# Designing a nanobody against an EssD-like domain

The target is a Type VII secretion system EssD-like domain-containing protein from an unclassified Flavobacterium.

Target sequence: MKKIFYFLFFLISVAMNAQNEPYDFSDLDTREKVISKAKTSSALQRNLLISEEFNGKDEFMNIVYITKEAAEKKLKIEERIIESLNQGKELSIQINPIYKGKSFVPEKIIIQISGDENFTEEILVW

Starting nanobody, numbered sequentially: EVQLVESGGGLVQTGGSLRLSCTASGSISSFSAMGWYRQVPGTQYELVAGILSNDKASYEDSVKGRFTISRDNAKNTLYLQMNSLKPEDTGMYYCAGLDVTGAEISWGQGTQVTVSS

A model of the two together, with the target as the first chain:
């Protein structure tokens, strides 16, 4: 009984750690490596920092490479912002990618909203 | 609204050098990325070099090893050092930047670079 209980607890701990294994993109220190990684792996995808919903353009300066999870969270935050704008709220939007070391993949994206609503969202990439 | 103004273009012989400058009317530290673009008449704009806020640079293949992008936040200036110039480098060169505070791309008016054989 005691032995079986400890074994089950250990399995849960291992599973939880495996679920949250962090990405490491520190070796993607050229744009070519990031583009290649995005083409050959589901770990990264091309994303417009300022999405087309906000009139973002497909230009070098507006392109980031982020995880699927980060892109999904970004989309959810953008849907919240769009809903507020459709309700007639006046908002100022700041979108800032924060890089780690020499990587071309941002560590995180910070979205700051001010005006009729005030909030900050942090989107962790790696 | 930050304005970008290019300078340093001109006529130079093959093998020569030029340094382009792009001076901002405000702080360039608020740009998440900046770049130099060029256009040869009758063609599309092409990115020549780009720089991220961590100072990591990306270059078009034809200019790698010859061109260097850099910036000086204290002077609010982006630079493009162009060495070993070729006639193929002839074009109008534009500075651009994405300002995180306005969520908008700012473009300069361009500076002409002409490389003679």

All structures and outcomes here are a model's predictions, untested by experiment.

## Step 1

Q: What do S32I and A96Y do, where the binder's Ser32 (CDR1) rests on target Pro97 and its Ala96 (CDR3) on target Met61?

A: Computed binding drops sharply, and no reliable pose emerges. Either larger side chain may crowd a close-fitting spot.

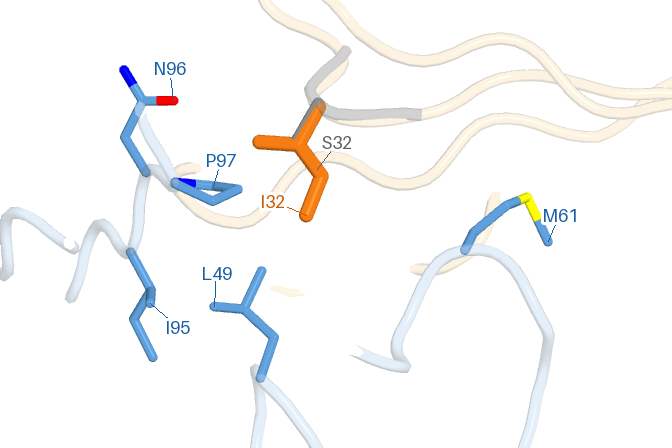
S32I overlaid on the earlier pose near target Met61 and Pro97, with the old side chain gray, the new orange and target residues blue. Each close-up shows one of several predicted models, with close polar atoms joined by dashes; the discussion ignores those that don't recur across predictions.

## Step 2

Q: The binder's Gly50 (CDR2) grazes target Phe60, and its Ile105 (CDR3) lies against target Glu59 and Met61. How do G50S and I105P fare?

A: The pair is predicted to be very damaging, leaving the pose uncertain. Proline may distort CDR3, or serine may lack room.

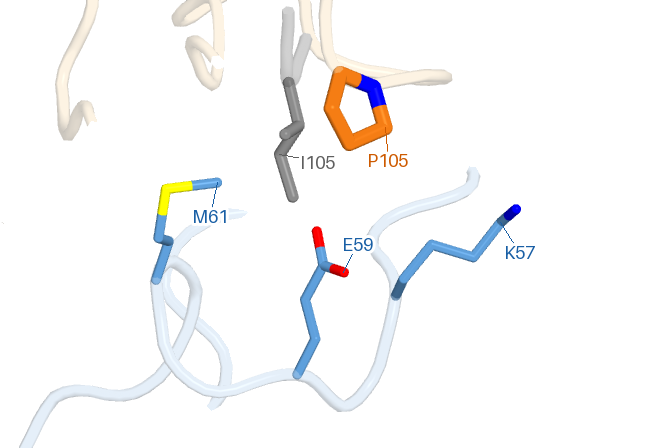
I105P beside target Lys57, Glu59 and Met61.

## Step 3

Q: What follows from A33F and S53V, given that binder Ala33 (CDR1) meets target Met61 and Ser53 (CDR2) skims target Pro97 and Tyr99?

A: By the model, this variant is much less likely to bind and has no dependable placement. A ring may not fit where a methyl did, though valine could share the blame.

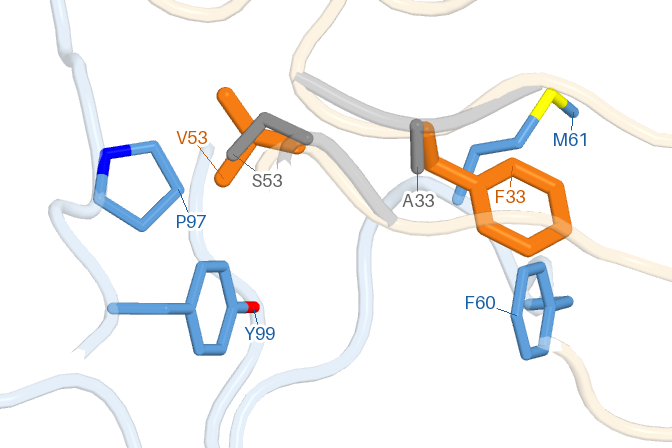
A33F and S53V overlaid on the earlier pose near target Phe60, Met61, Pro97 and Tyr99.

## Step 4

Q: In the binder's CDR2, Ala57 brushes target Phe104, while Ser58 sits against target Arg31 and Phe104. What about A57R with S58A?

A: They are predicted to destabilize the complex greatly, and the pose becomes unclear. Arginine may be repelled by target Arg31, or alanine may cover too little surface.

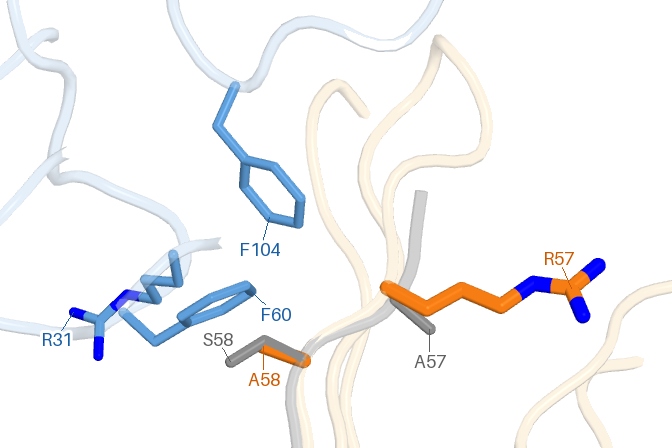
S58A and A57R overlaid on the earlier pose near target Arg31, Phe60 and Phe104.

## Step 5

Q: Binder Leu52 (CDR2) nestles among target Phe60, Tyr99 and Phe104. Val100 (CDR3) contacts target Ile95 and Asn96, with a backbone hydrogen bond to Ile95. How do L52F and V100A compare?

A: Computed binding goes far down, with no trustworthy pose. Phenylalanine may overfill the aromatic cluster, while alanine offers less packing along the target's strand.

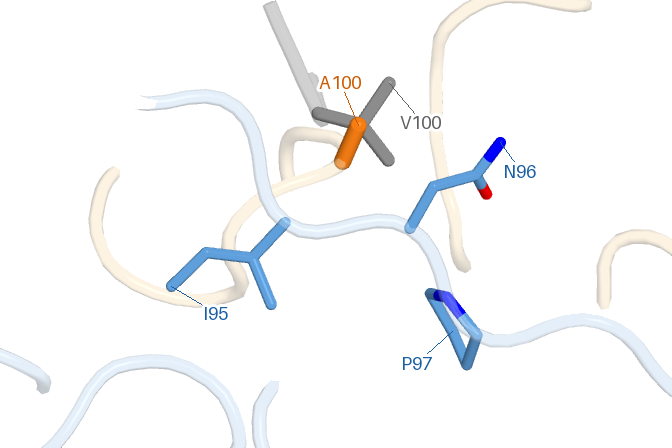
V100A overlaid on the earlier pose near target Ile95, Asn96 and Pro97.

## Step 6

Q: What happens with M34V, L98W and V100W? Binder Met34 (CDR1) grazes target Phe60 and Met61, Leu98 (CDR3) contacts target Ile50, Met61 and Asn62, and Val100 lines target Ile95 and Asn96.

A: The predicted damage is severe, and the model cannot place the binder reliably. The tryptophans may be too bulky, or valine may disturb the nanobody's core.

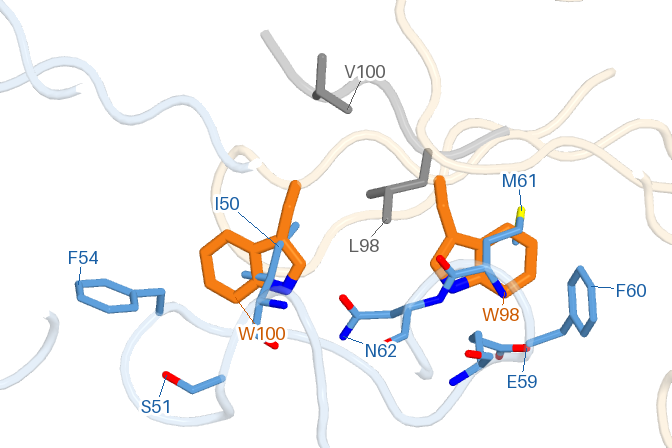
V100W and L98W overlaid on the earlier pose near target Ile50, Phe60, Met61 and Asn62.

## Step 7

Q: Binder Lys56 (CDR2) hydrogen-bonds to the backbone of target Asp29 and leans on target Lys102 and Phe104. Ile105 touches target Glu59 and Met61. What do K56W and I105F bring?

A: Binding becomes much less likely by the model, with no settled pose. Either ring could be too large, and tryptophan may forfeit lysine's hydrogen bond.

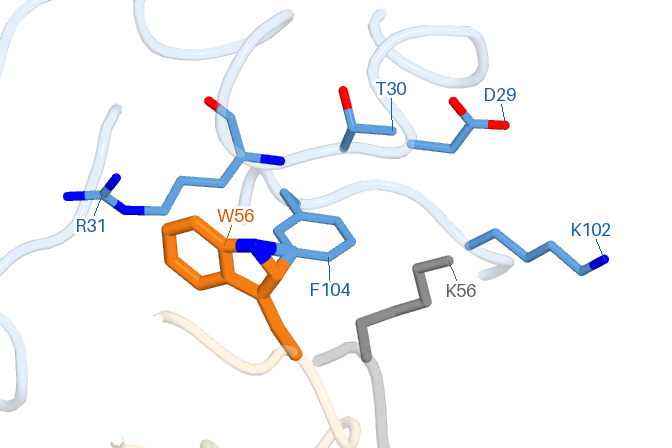
K56W near target Asp29, Lys102 and Phe104.

## Step 8

Q: What does A33P do alone, where the binder's alanine meets target Met61?

A: It is predicted to destabilize the complex severely, and no clear pose remains. Proline restricts the backbone and removes its amide hydrogen, perhaps misshaping the end of CDR1.

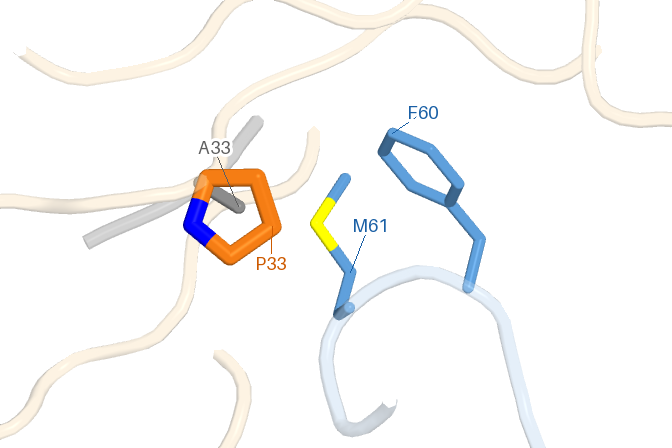
A33P beside target Phe60 and Met61.

## Step 9

Q: Binder Ser58 lies against target Arg31 and Phe104. How does S58H fare?

A: Computed binding goes up, making this the new incumbent. His58 keeps those neighbors and also reaches target Phe60. Its flat, polar ring probably suits a site bordered by aromatics and arginine.

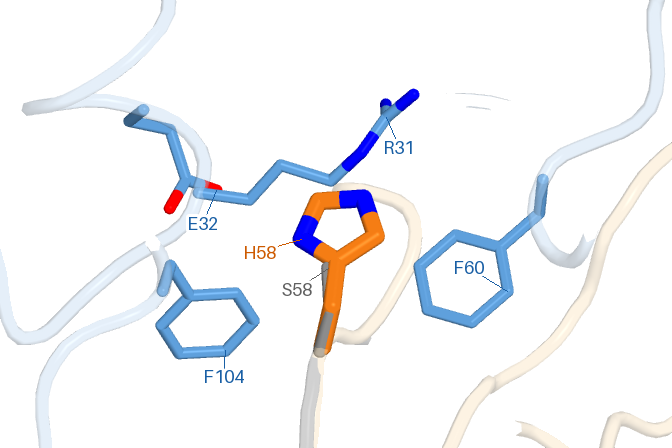
S58H among target Arg31, Glu32, Phe60 and Phe104.

## Step 10

Q: Binder Asn54 (CDR2) rests on target Tyr99 and hydrogen-bonds to the backbone of target Gly101 and Ser103. What does N54T do to the incumbent?

A: The mutation is predicted to be highly damaging, and the pose is left in doubt. Threonine's shorter side chain probably cannot reproduce the amide's bonds to this loop.

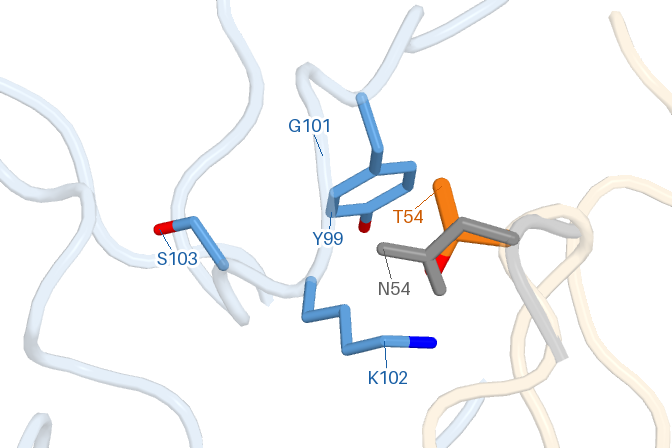
N54T overlaid on the earlier pose near target Tyr99, Gly101, Lys102 and Ser103.

## Step 11

Q: What about K56N with I105T? Binder Lys56 bonds to the backbone of target Asp29 and contacts Lys102 and Phe104, while Ile105 lies against target Glu59 and Met61.

A: The pair is predicted to stabilize the complex and joins His58 in the incumbent. Asn56 hydrogen-bonds to the backbone of target Asp29 and Lys102 and still touches Phe104. Thr105 stays against target Met61 and hydrogen-bonds to Glu59, a bond that binder Tyr37 loses. Binder Trp107 gains contact with target Met61, while Ala103 leaves target Ile50.

A hydroxyl beside glutamate may help, as may removing a positive charge near target Lys102, but their effects cannot be separated.

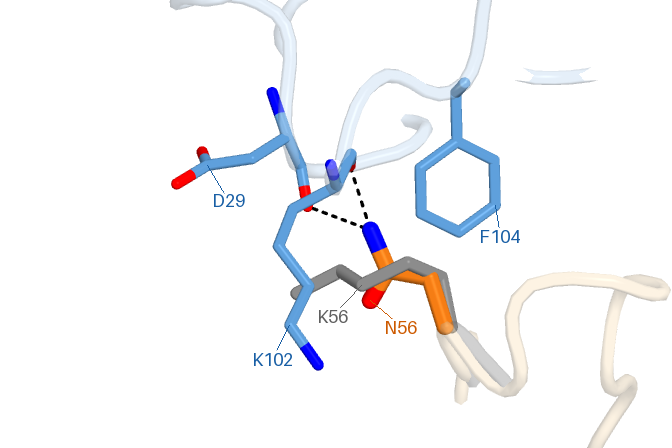
K56N beside target Asp29, Lys102 and Phe104.

## Step 12

Q: In the binder's CDR3, Thr101 skims target Ile93 and Gln94, and Glu104 grazes target Ile50. What follows from T101H and E104I?

A: Computed binding falls steeply, without a reliable pose. Such light contacts do not explain the loss, though the loop's shape may change.

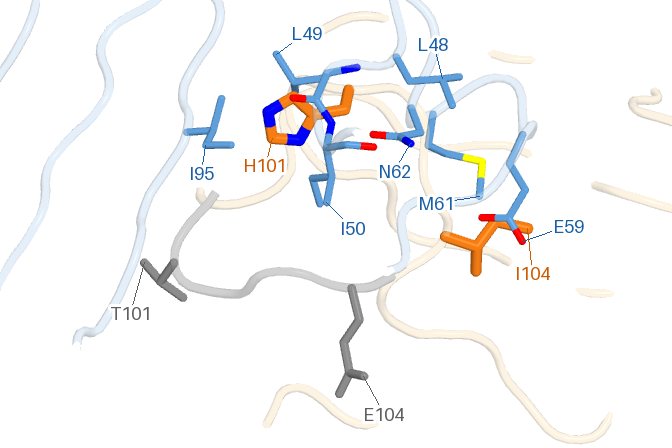
T101H and E104I overlaid on the earlier pose near target Leu49, Ile50 and Ile95.

## Step 13

Q: Binder Gly97 (CDR3) only brushes target Met61. What does G97L change?

A: The model finds this variant far less likely to bind. Leu97 still makes little contact, and binder Trp107 loses its hold on target Met61. The added bulk probably shifts the base of CDR3.

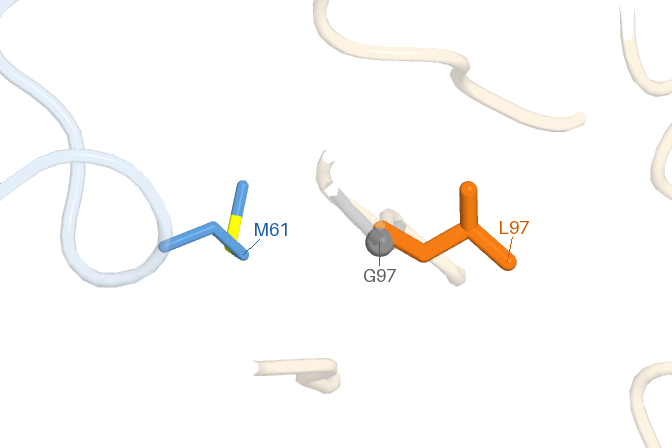
G97L beside target Met61.

## Step 14

Q: The binder's Gly50 grazes target Phe60, and its Gly102 (CDR3) grazes target Ile93. How do G50I and G102S fare?

A: They are predicted to destabilize the complex greatly. Ile50 of the binder now presses on target Phe60 and Met61, while Ser102 only skims the target's Ile50. Binder Tyr37 loses a hydrogen bond to the backbone of target Phe60, and Leu52 loses contact with that residue. Binder Asn56 gains contact with target Lys102 and takes over Asn54's bond to target Ser103. The isoleucine may act as a wedge, though it is not tested alone.

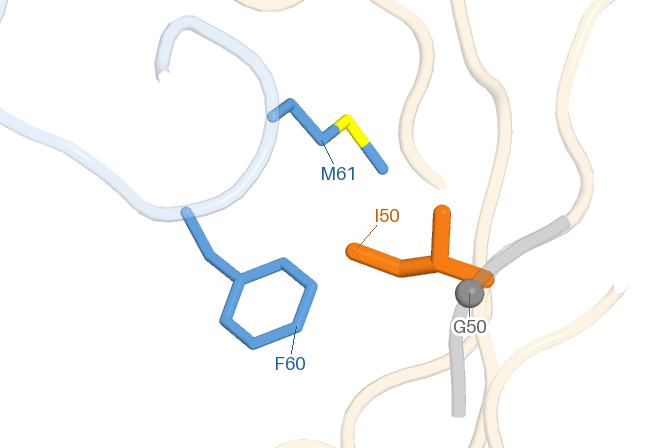
G50I beside target Phe60 and Met61.

## Step 15

Q: What do N56A, A57T and G102R do? Binder Asn56 bonds to the backbone of target Asp29 and Lys102 and touches Phe104. Ala57 brushes target Phe104, and Gly102 brushes target Ile93.

A: The set is predicted to be advantageous, and all three enter the incumbent. Ala56 gives up the hydrogen bonds but stays on target Phe104, while Thr57 and Arg102 remain peripheral. Binder Asn54 gains a backbone hydrogen bond to target Lys102. CDR2 may sit closer, but the contacts do not reveal which mutation helps.

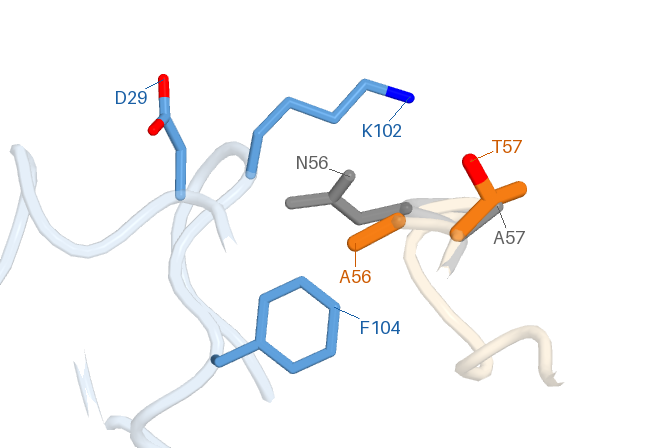
N56A and A57T near target Asp29, Lys102 and Phe104.

## Step 16

Q: What about N54S, T57W and H58E? Binder Asn54 holds the target loop from Tyr99 to Ser103, Thr57 brushes target Phe104, and His58 contacts target Arg31, Phe60 and Phe104.

A: Computed binding goes down sharply. Glu58 forms a salt bridge with target Arg31 and keeps Phe60 but leaves Phe104, which Trp57 hardly reaches. Ser54 retains only the backbone bond to target Lys102. Binder Ala56 gains contact with that lysine, but Leu52 loses target Phe60 and Ala103 loses target Ile93. The salt bridge apparently cannot offset these losses.

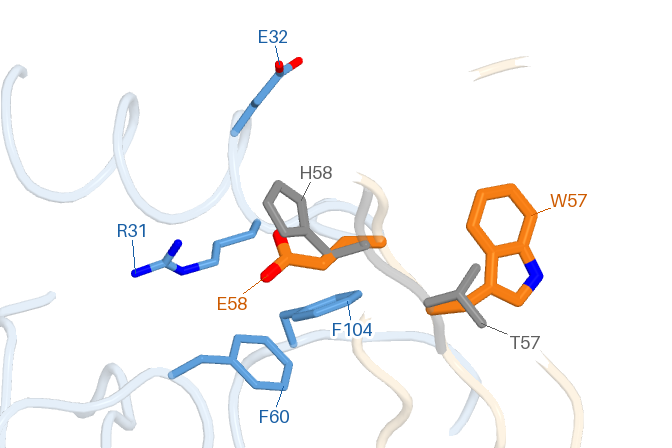
H58E and T57W near target Arg31, Glu32, Phe60 and Phe104.

## The final design

The best design comes from step 15 and carries K56A, A57T, S58H, G102R and I105T relative to the start. By the model, it is far more likely to bind than the starting nanobody, and its pose is well defined.

Final sequence: EVQLVESGGGLVQTGGSLRLSCTASGSISSFSAMGWYRQVPGTQYELVAGILSNDATHYEDSVKGRFTISRDNAKNTLYLQMNSLKPEDTGMYYCAGLDVTRAETSWGQGTQVTVSS

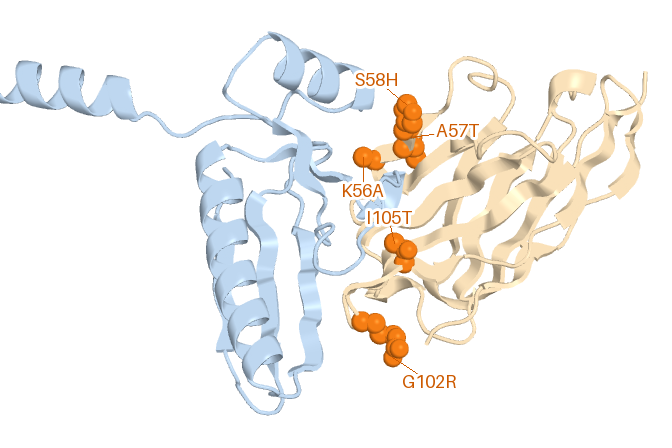
The final complex, with the target pale blue, the binder pale orange and side chains that differ from the start as orange spheres.

## What this target wants

The predictions favor close nonpolar packing around target Phe60 and Met61, supplied by binder Ala33, Tyr37, Leu47, Leu52, Ala96, Leu98 and Trp107, with glycine kept at 50 and 97. Binder Val100 lines the target's strand at Ile95.

They also favor well-placed polar groups: binder Asn54 for the target's Gly101–Ser103 backbone, Thr105 and Trp107 for target Glu59, and Lys64 for target Glu32. Histidine at binder position 58 is the one gain isolated by a single mutation, and a smaller, uncharged residue at 56 accompanies the others.

The changes to avoid, by the model, are proline at binder position 33, a shorter side chain at 54 and bulk at 97. Large additions elsewhere around target Phe60 and Met61 also look unfavorable, though they are tested only in combination.